A nanobody against the cupin domain of (S)-ureidoglycine aminohydrolase, mutant by mutant

The surface this nanobody covers is a patch of strands, loops and a short helix, rich in acidic side chains. It belongs to an Actinomycetes (S)-ureidoglycine aminohydrolase cupin domain-containing protein. All structures and outcomes here come from computation, not experiment.

Target sequence: MSELAAGQGVDASDVALQHTAVEDWQRVTGDPTTASAPLGSLGELEIGLWEMSGGTMRDVEADEFFVVLTGAGVIDFDDPGLPPLQIGPGSVVRLADGMHTTWTITDGPLRKLYLT

Starting nanobody: EVQLVESGGGLVQPGGSLRLSCAASGRSLSEYSMAWFRQAPGQEREFVAGITQLLGRTLYADSVRGRFTNSRDNSKNTLYLQMNSLRAEDTAVYYCAAGGPRGVLGLRSEKLYYYWGQGTLVTVSS

Folding the sequences together gives this model.
Amino acid sequence: MSELAAGQGVDASDVALQHTAVEDWQRVTGDPTTASAPLGSLGELEIGLWEMSGGTMRDVEADEFFVVLTGAGVIDFDDPGLPPLQIGPGSVVRLADGMHTTWTITDGPLRKLYLT
Amino acid sequence: EVQLVESGGGLVQPGGSLRLSCAASGRSLSEYSMAWFRQAPGQEREFVAGITQLLGRTLYADSVRGRFTNSRDNSKNTLYLQMNSLRAEDTAVYYCAAGGPRGVLGLRSEKLYYYWGQGTLVTVSS
Repeated sequence: MSELAAGQGVDASDVALQHTAVEDWQRVTGDPTTASAPLGSLGELEIGLWEMSGGTMRDVEADEFFVVLTGAGVIDFDDPGLPPLQIGPGSVVRLADGMHTTWTITDGPLRKLYLT
Repeated sequence: EVQLVESGGGLVQPGGSLRLSCAASGRSLSEYSMAWFRQAPGQEREFVAGITQLLGRTLYADSVRGRFTNSRDNSKNTLYLQMNSLRAEDTAVYYCAAGGPRGVLGLRSEKLYYYWGQGTLVTVSS
């Protein structure tokens, strides 16, 4: 895990990530695990990688954009005005601070690049 | 699960110093972003200081910048708040929180913290 300096690059799908179990309150079905690693920052934004294994977890989101690199699944939102969102490689998603979500990964692991 | 226990609060005169500790058990503090919040009587809880999980970037509320230092000792699984040059306005219950914000902008958002301590009272009075 290393931050990228100016002029360096990495294939984001090839970065090794170390998974840990989700928090007890996050577990819904299965035994999902997650992993995160920073790639660097740009101003006040952190750019990095996040990955979730197969299964279903709850989360509370920060202000974020992300793009899915590999894997597929569904994000359900506690807000009844927001329909479930199908995601897969190339999906770009905006999450707002404090959103309550449920992630179901059907083609795992799902890896995303995030800006937050 | 993580349990957080604050200690070190007490009565101190204006201009004095106090060091708060937040001892964690369960999982390592290195798995979370950490913050201190405080709540004075009749006031809403407010952000004091935070440190991000991955990059260790720090943020302080304007009212405490230059006087308070937030630090983490992973070998003791403990977060510290060194409070110097204390003022009457610093009187509050201080809470330690652990959660998931990755960037400094999220550190202020109390709803992103999953685990909270019981609080420790700091009274600044002559």

Numbering runs sequentially along each chain rather than following an antibody scheme. Mutations are always in the binder, and each mutant is made from, and compared with, the best design so far.

1. L55P, in CDR2, is about level with the starting design by the score. Binder Leu55 rests against target Glu3, Pro38 and Glu46, while proline reaches only Pro38. Elsewhere, binder Leu112 picks up target Val60, and binder Arg27 stops packing on target Glu23. These changes may offset one another. Leucine stays.

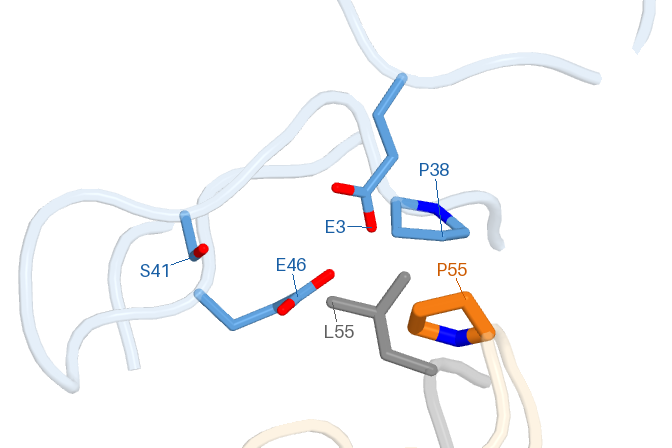
L55P with target Glu3, Pro38, Ser41 and Glu46, showing the old side chain in gray, the new one in orange and target residues in blue. Here and below, any dashes link polar atoms that lie close in one sampled model; a bond that most other predictions lack is treated as absent in the text.

2. G103E, in CDR3, is far inferior by the score. Binder Gly103 only grazes target Glu46 and Thr116, and with glutamate there the complex cannot be modelled with confidence. A likely reason is that the new side chain needs room and brings negative charge next to Glu46. Glycine is kept.

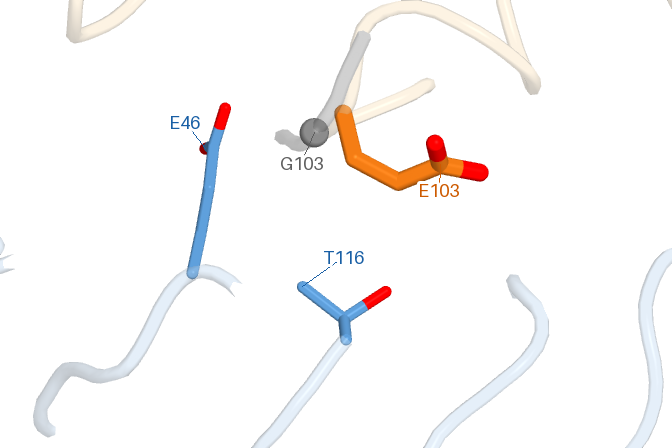
G103E beside target Glu46 and Thr116.

3. With R102H/L105M/L112Y, all in CDR3, the score is much inferior. Binder Arg102 originally hydrogen-bonds to target Ser36, forms a salt bridge with Glu64 and lies against the target's Tyr114. Binder Leu105 contacts target Glu44, and binder Leu112 contacts target Ala62 and Asp97. The mutant has no reliable pose, so the cause cannot be singled out, and it is dropped.

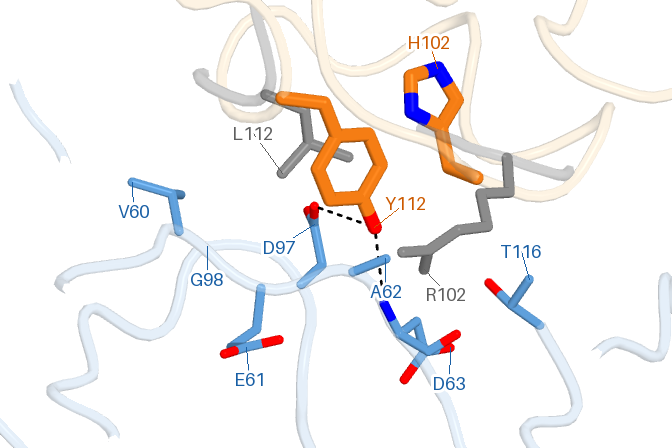
L112Y and R102H, with target residues including Val60, Ala62, Asp63 and Asp97.

4. L54Q/R102H/K111R also proves far inferior. Besides replacing binder Arg102, it swaps Leu54 in CDR2, which covers target Ala37 and Pro38, for a polar amide, and changes Lys111 in CDR3, which lies along target Asp97 and Gly98. No dependable binding mode emerges, and the mutant is discarded. Histidine is common to both of these triples, but that alone does not make it the cause.

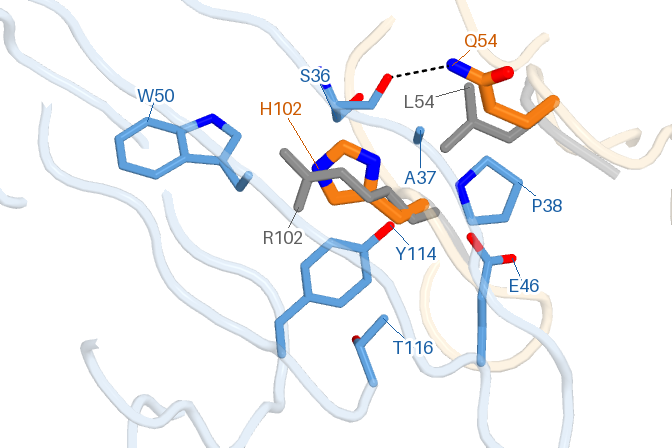
R102H and L54Q near target Ser36, Ala37, Pro38 and Tyr114.

5. For R57N/L105R/Y114A, the result is markedly inferior to the start. Binder Arg57 in CDR2 donates a hydrogen bond to the backbone of target Gly43, binder Leu105 touches target Glu44, and binder Tyr114 in CDR3 leans on target Glu23 and Trp25. Asparagine shortens the reach and alanine removes a ring, either of which could matter. The mutant's placement is too uncertain to tell, and nothing is kept.

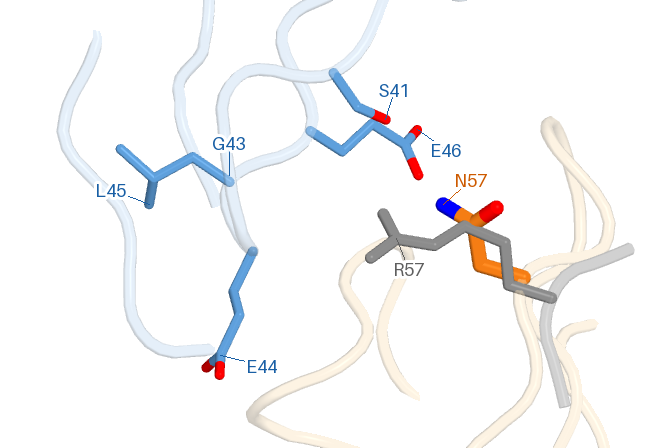
R57N next to target Ser41, Gly43 and Glu44.

6. L54S/K111R is superior by the score. Binder Ser54 keeps contact with target Pro38 but gives up Ala37. Binder Arg111 still packs along target Asp97 and Gly98, and adds both a salt bridge to Asp97 and a hydrogen bond to its backbone. Arginine's broad guanidinium group can offer several hydrogen bonds, which plausibly suits this acidic loop, although the two mutations are not tested separately. Both are carried forward.

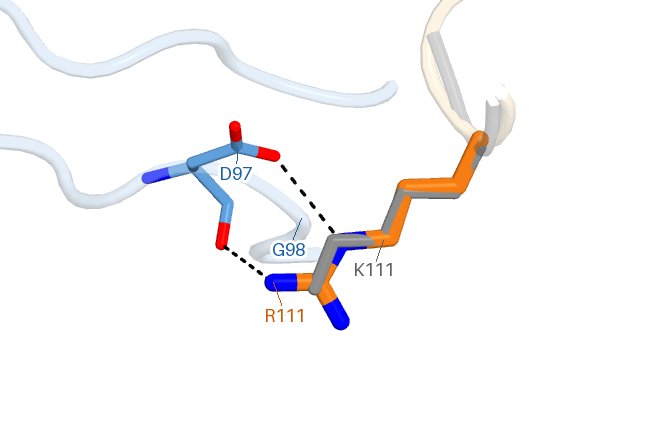
K111R alongside target Asp97 and Gly98.

7. Y114W gives a superior score. Binder Trp114 packs on the same target residues as the tyrosine, Glu23 and Trp25, so the larger indole probably covers them more fully. Binder Glu1 also comes near the like-charged target Glu23, evidently at a tolerable cost. As a lone mutation, Y114W can take the credit, and it joins the best design so far.

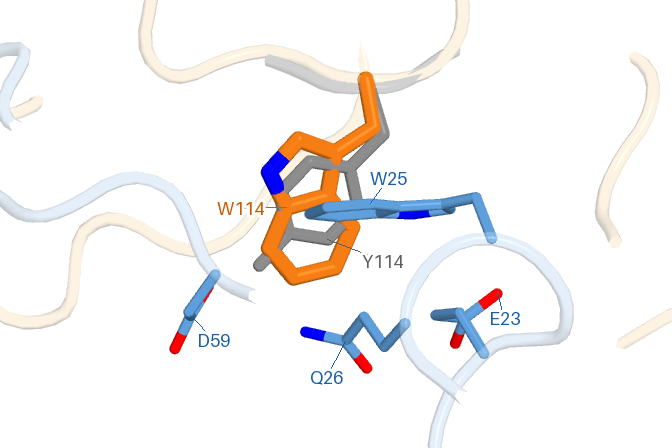
Y114W with target Glu23, Trp25, Gln26 and Asp59.

8. P101F/R102H/R108K, all in CDR3, comes out superior. Binder Phe101 brushes target Ala62, where proline had no steady contact, and position 108 makes no lasting contact with either side chain. Binder His102 stays against the target's Tyr114. It loses arginine's salt bridge to target Glu64, but also ends a like-charge approach to target Lys112, which may compensate. Elsewhere, binder Arg27 and Leu112 gain packing while Glu1 and Arg57 each lose a contact. The contacts do not clearly explain the gain, but histidine is acceptable in this setting despite mutants 3 and 4. All three mutations are kept.

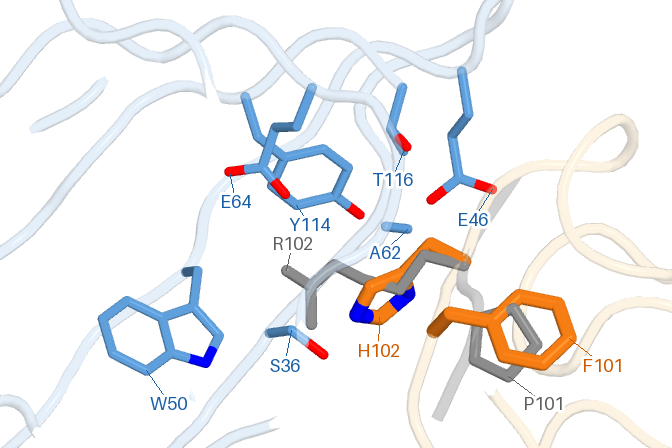
R102H and P101F among target Ser36, Ala62, Glu64 and Tyr114.

9. By the score, L29I/Q53R/L105R is superior to the best design so far. Binder Ile29 in CDR1 has no steady target contact, and Arg53 in CDR2 just reaches target Ser36. Where binder Leu105 met only target Glu44, Arg105 extends across Glu44, Leu45 and Thr116 and forms a salt bridge with Asp63. Binder Arg57 meanwhile trades its bond to target Gly43 for interactions with Glu3 and Ser41. The long, positive Arg105 is the likeliest contributor, which suggests that the trouble in mutant 5 lay with its companions or context. All three go forward.

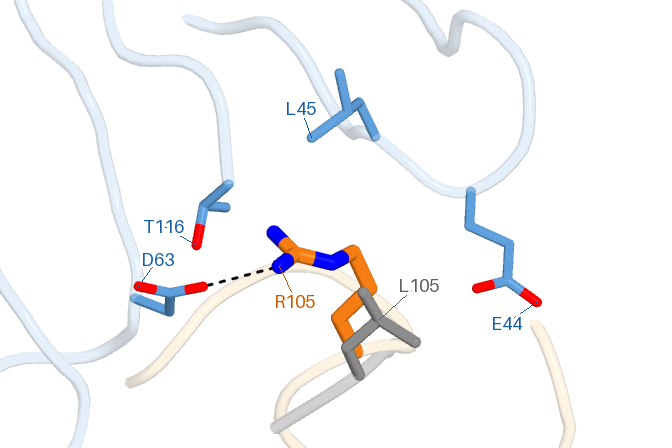
L105R with target Glu44, Leu45, Asp63 and Thr116.

10. F101R/L112M/Y115F, all in CDR3, is far inferior. Binder Arg101 pairs with target Glu64 and packs on the target's Tyr114, but sits near the positive target Lys112, while binder His102 loses its own packing on that tyrosine. Binder Met112 spreads onto target Val60 and Glu61. Binder Phe115 still touches target Glu23 but lacks the hydroxyl to hydrogen-bond with it, and the salt bridge from binder Arg57 to target Glu3 disappears. These losses seem to outweigh the new contacts, including several polar ones elsewhere. The mutant is set aside.

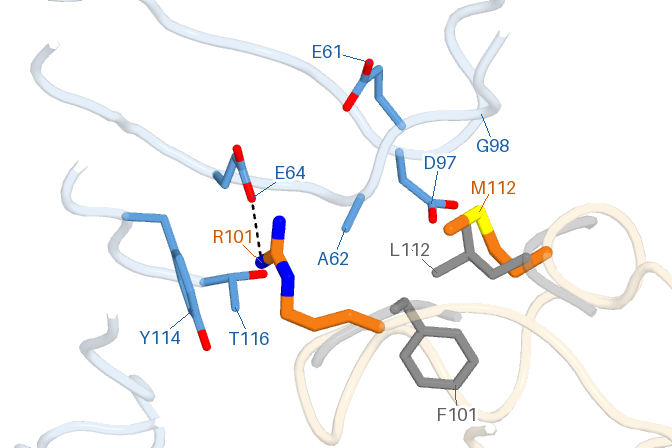
L112M and F101R near target Glu61, Ala62, Glu64, Asp97 and Tyr114.

11. R53E/R111M/Y115S yields a greatly inferior score. Binder Glu53 skims target Ser36 as arginine did, but with the opposite charge. Binder Met111 retains target Gly98 and cannot make the hydrogen bond to the Asp97 backbone, while binder Ser115 no longer holds target Glu23. Binder Arg57, Gly103 and Val104 lose contacts too, though Ser54 gains a hydrogen bond. Removing positive charge and hydrogen-bond donors from an acidic interface is a reasonable explanation. None is adopted.

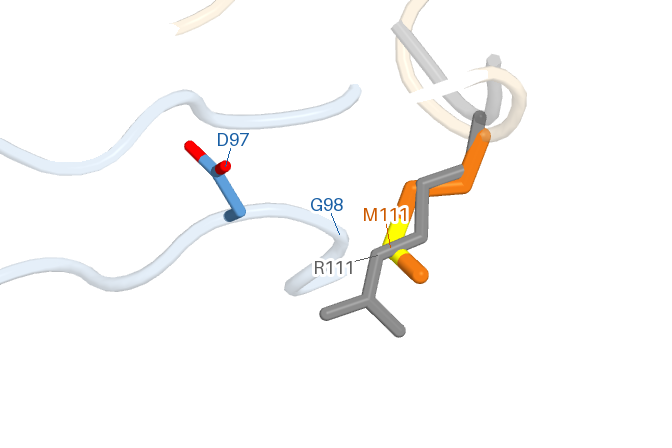
R111M beside target Asp97 and Gly98.

12. H102M/G103Y/V104K is likewise far inferior. In the best design so far, binder His102 hydrogen-bonds to target Ser36 and packs on the target's Tyr114, the backbone of binder Gly103 bonds to target Glu46, and binder Val104 rests on target Glu44. The mutant cannot be placed confidently and is not kept. Together with mutant 2, it suggests that position 103 has little room for a side chain.

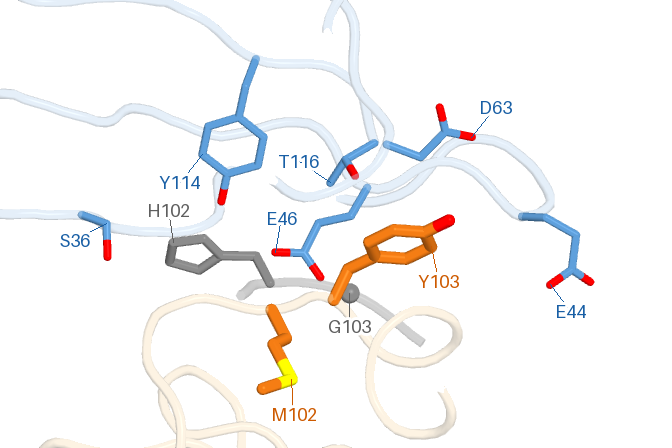
G103Y and H102M with target Ser36, Glu44, Glu46 and Tyr114.

13. F101M/L112Y ends up strongly inferior by the score. Binder Phe101 has only a glancing contact with target Ala62, whereas binder Leu112 nestles against Ala62 and Asp97. As in mutant 3, which also has L112Y, no trustworthy pose results. A rigid ring may fit poorly there, though L112Y is never tested alone. Both original residues stay.

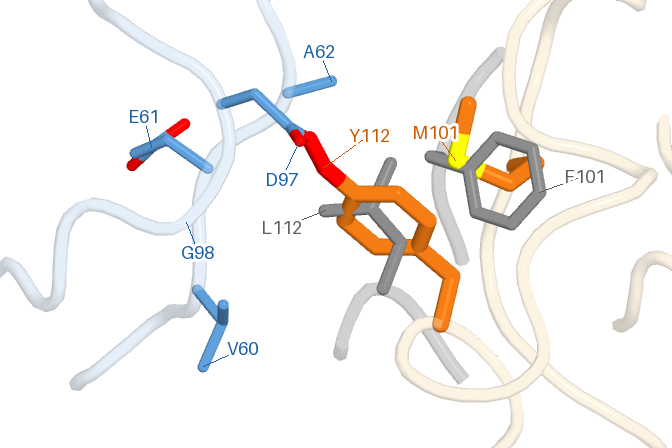
L112Y and F101M near target Val60, Glu61, Ala62 and Asp97.

14. R27W, in CDR1, is inferior by the score. Binder Arg27 hydrogen-bonds to target Thr20 and the Ala21 backbone, and both packs and forms a salt bridge with Glu23. Tryptophan makes no steady contact in its place. Binder Glu1 also leaves target Glu23 and Asp24, but any relief from repulsion apparently falls short of the loss. Arginine remains.

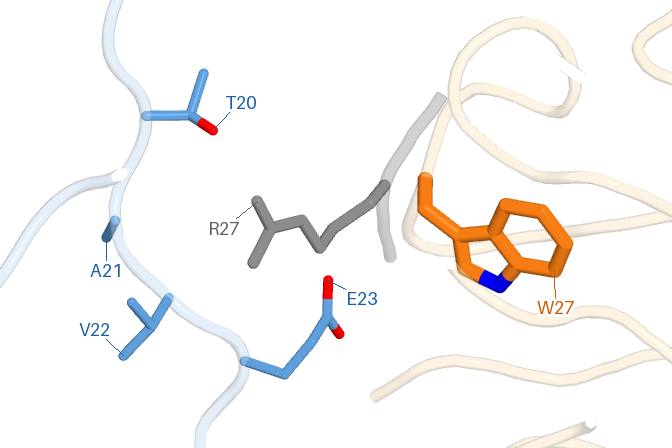
R27W beside target Thr20, Ala21, Val22 and Glu23.

15. Y32M/H102Y/W114I scores as far inferior. It removes the hydrogen bond from binder Tyr32 in CDR1 to target Glu23, enlarges binder His102 beside target Ser36, and takes the binder's Trp114 ring off target Glu23 and Trp25. The pose is unreliable, so weakening the aromatic group around Glu23 is only a possible cause. The mutant is dropped.

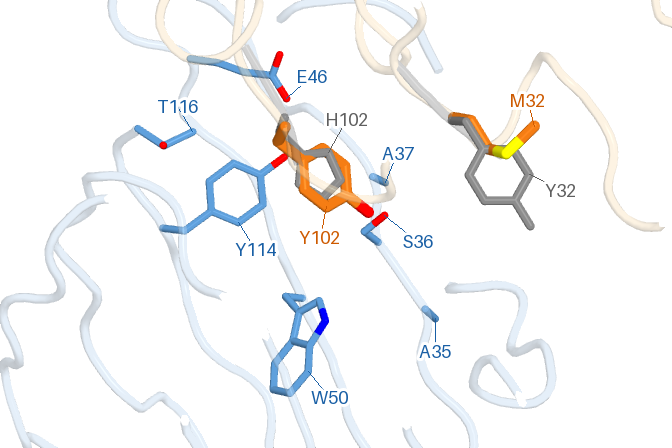
H102Y and Y32M, laid onto the earlier design's pose, with target residues including Ser36, Glu46, Trp50 and Tyr114.

The overall best is mutant 9, which carries L29I/Q53R/L54S/P101F/R102H/L105R/R108K/K111R/Y114W. It is far superior to the start by the score, and its interface is predicted with confidence.

Final nanobody: EVQLVESGGGLVQPGGSLRLSCAASGRSISEYSMAWFRQAPGQEREFVAGITRSLGRTLYADSVRGRFTNSRDNSKNTLYLQMNSLRAEDTAVYYCAAGGFHGVRGLKSERLYWYWGQGTLVTVSS

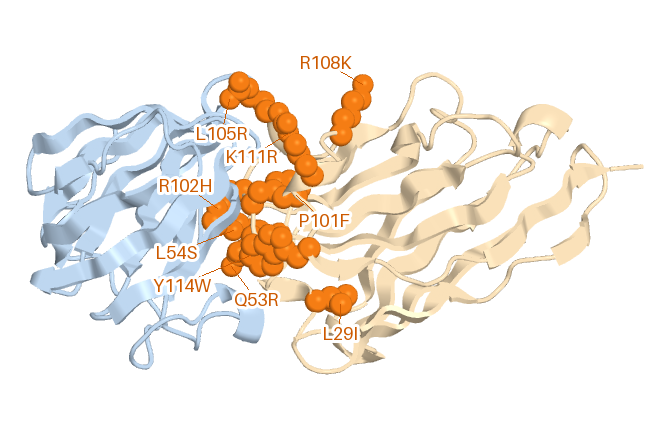
The final complex, with the target in pale blue, the binder in pale orange and side chains that differ from the start as orange spheres.

The predictions favor a binder that surrounds target Glu23 with Arg27 and the hydroxyls of Tyr32 and Tyr115, and that lays a large aromatic, Trp114, against Glu23 and Trp25. They favor arginine at binder positions 57, 105 and 111, facing target Glu3, Asp63 and Asp97 respectively. In the middle of CDR3, they favor His102 by target Ser36 and Gly103 with its backbone bonded to target Glu46, along with a moderately sized aliphatic residue, Leu112, over target Ala62. The support is most direct for Arg27, Gly103 and Trp114, which single mutations test. The predictions argue against acidic or bulky side chains at binder position 103, tyrosine at 112, stripping hydrogen-bond donors from around target Glu23, and placing positive charge near target Lys112, even on a surface this acidic.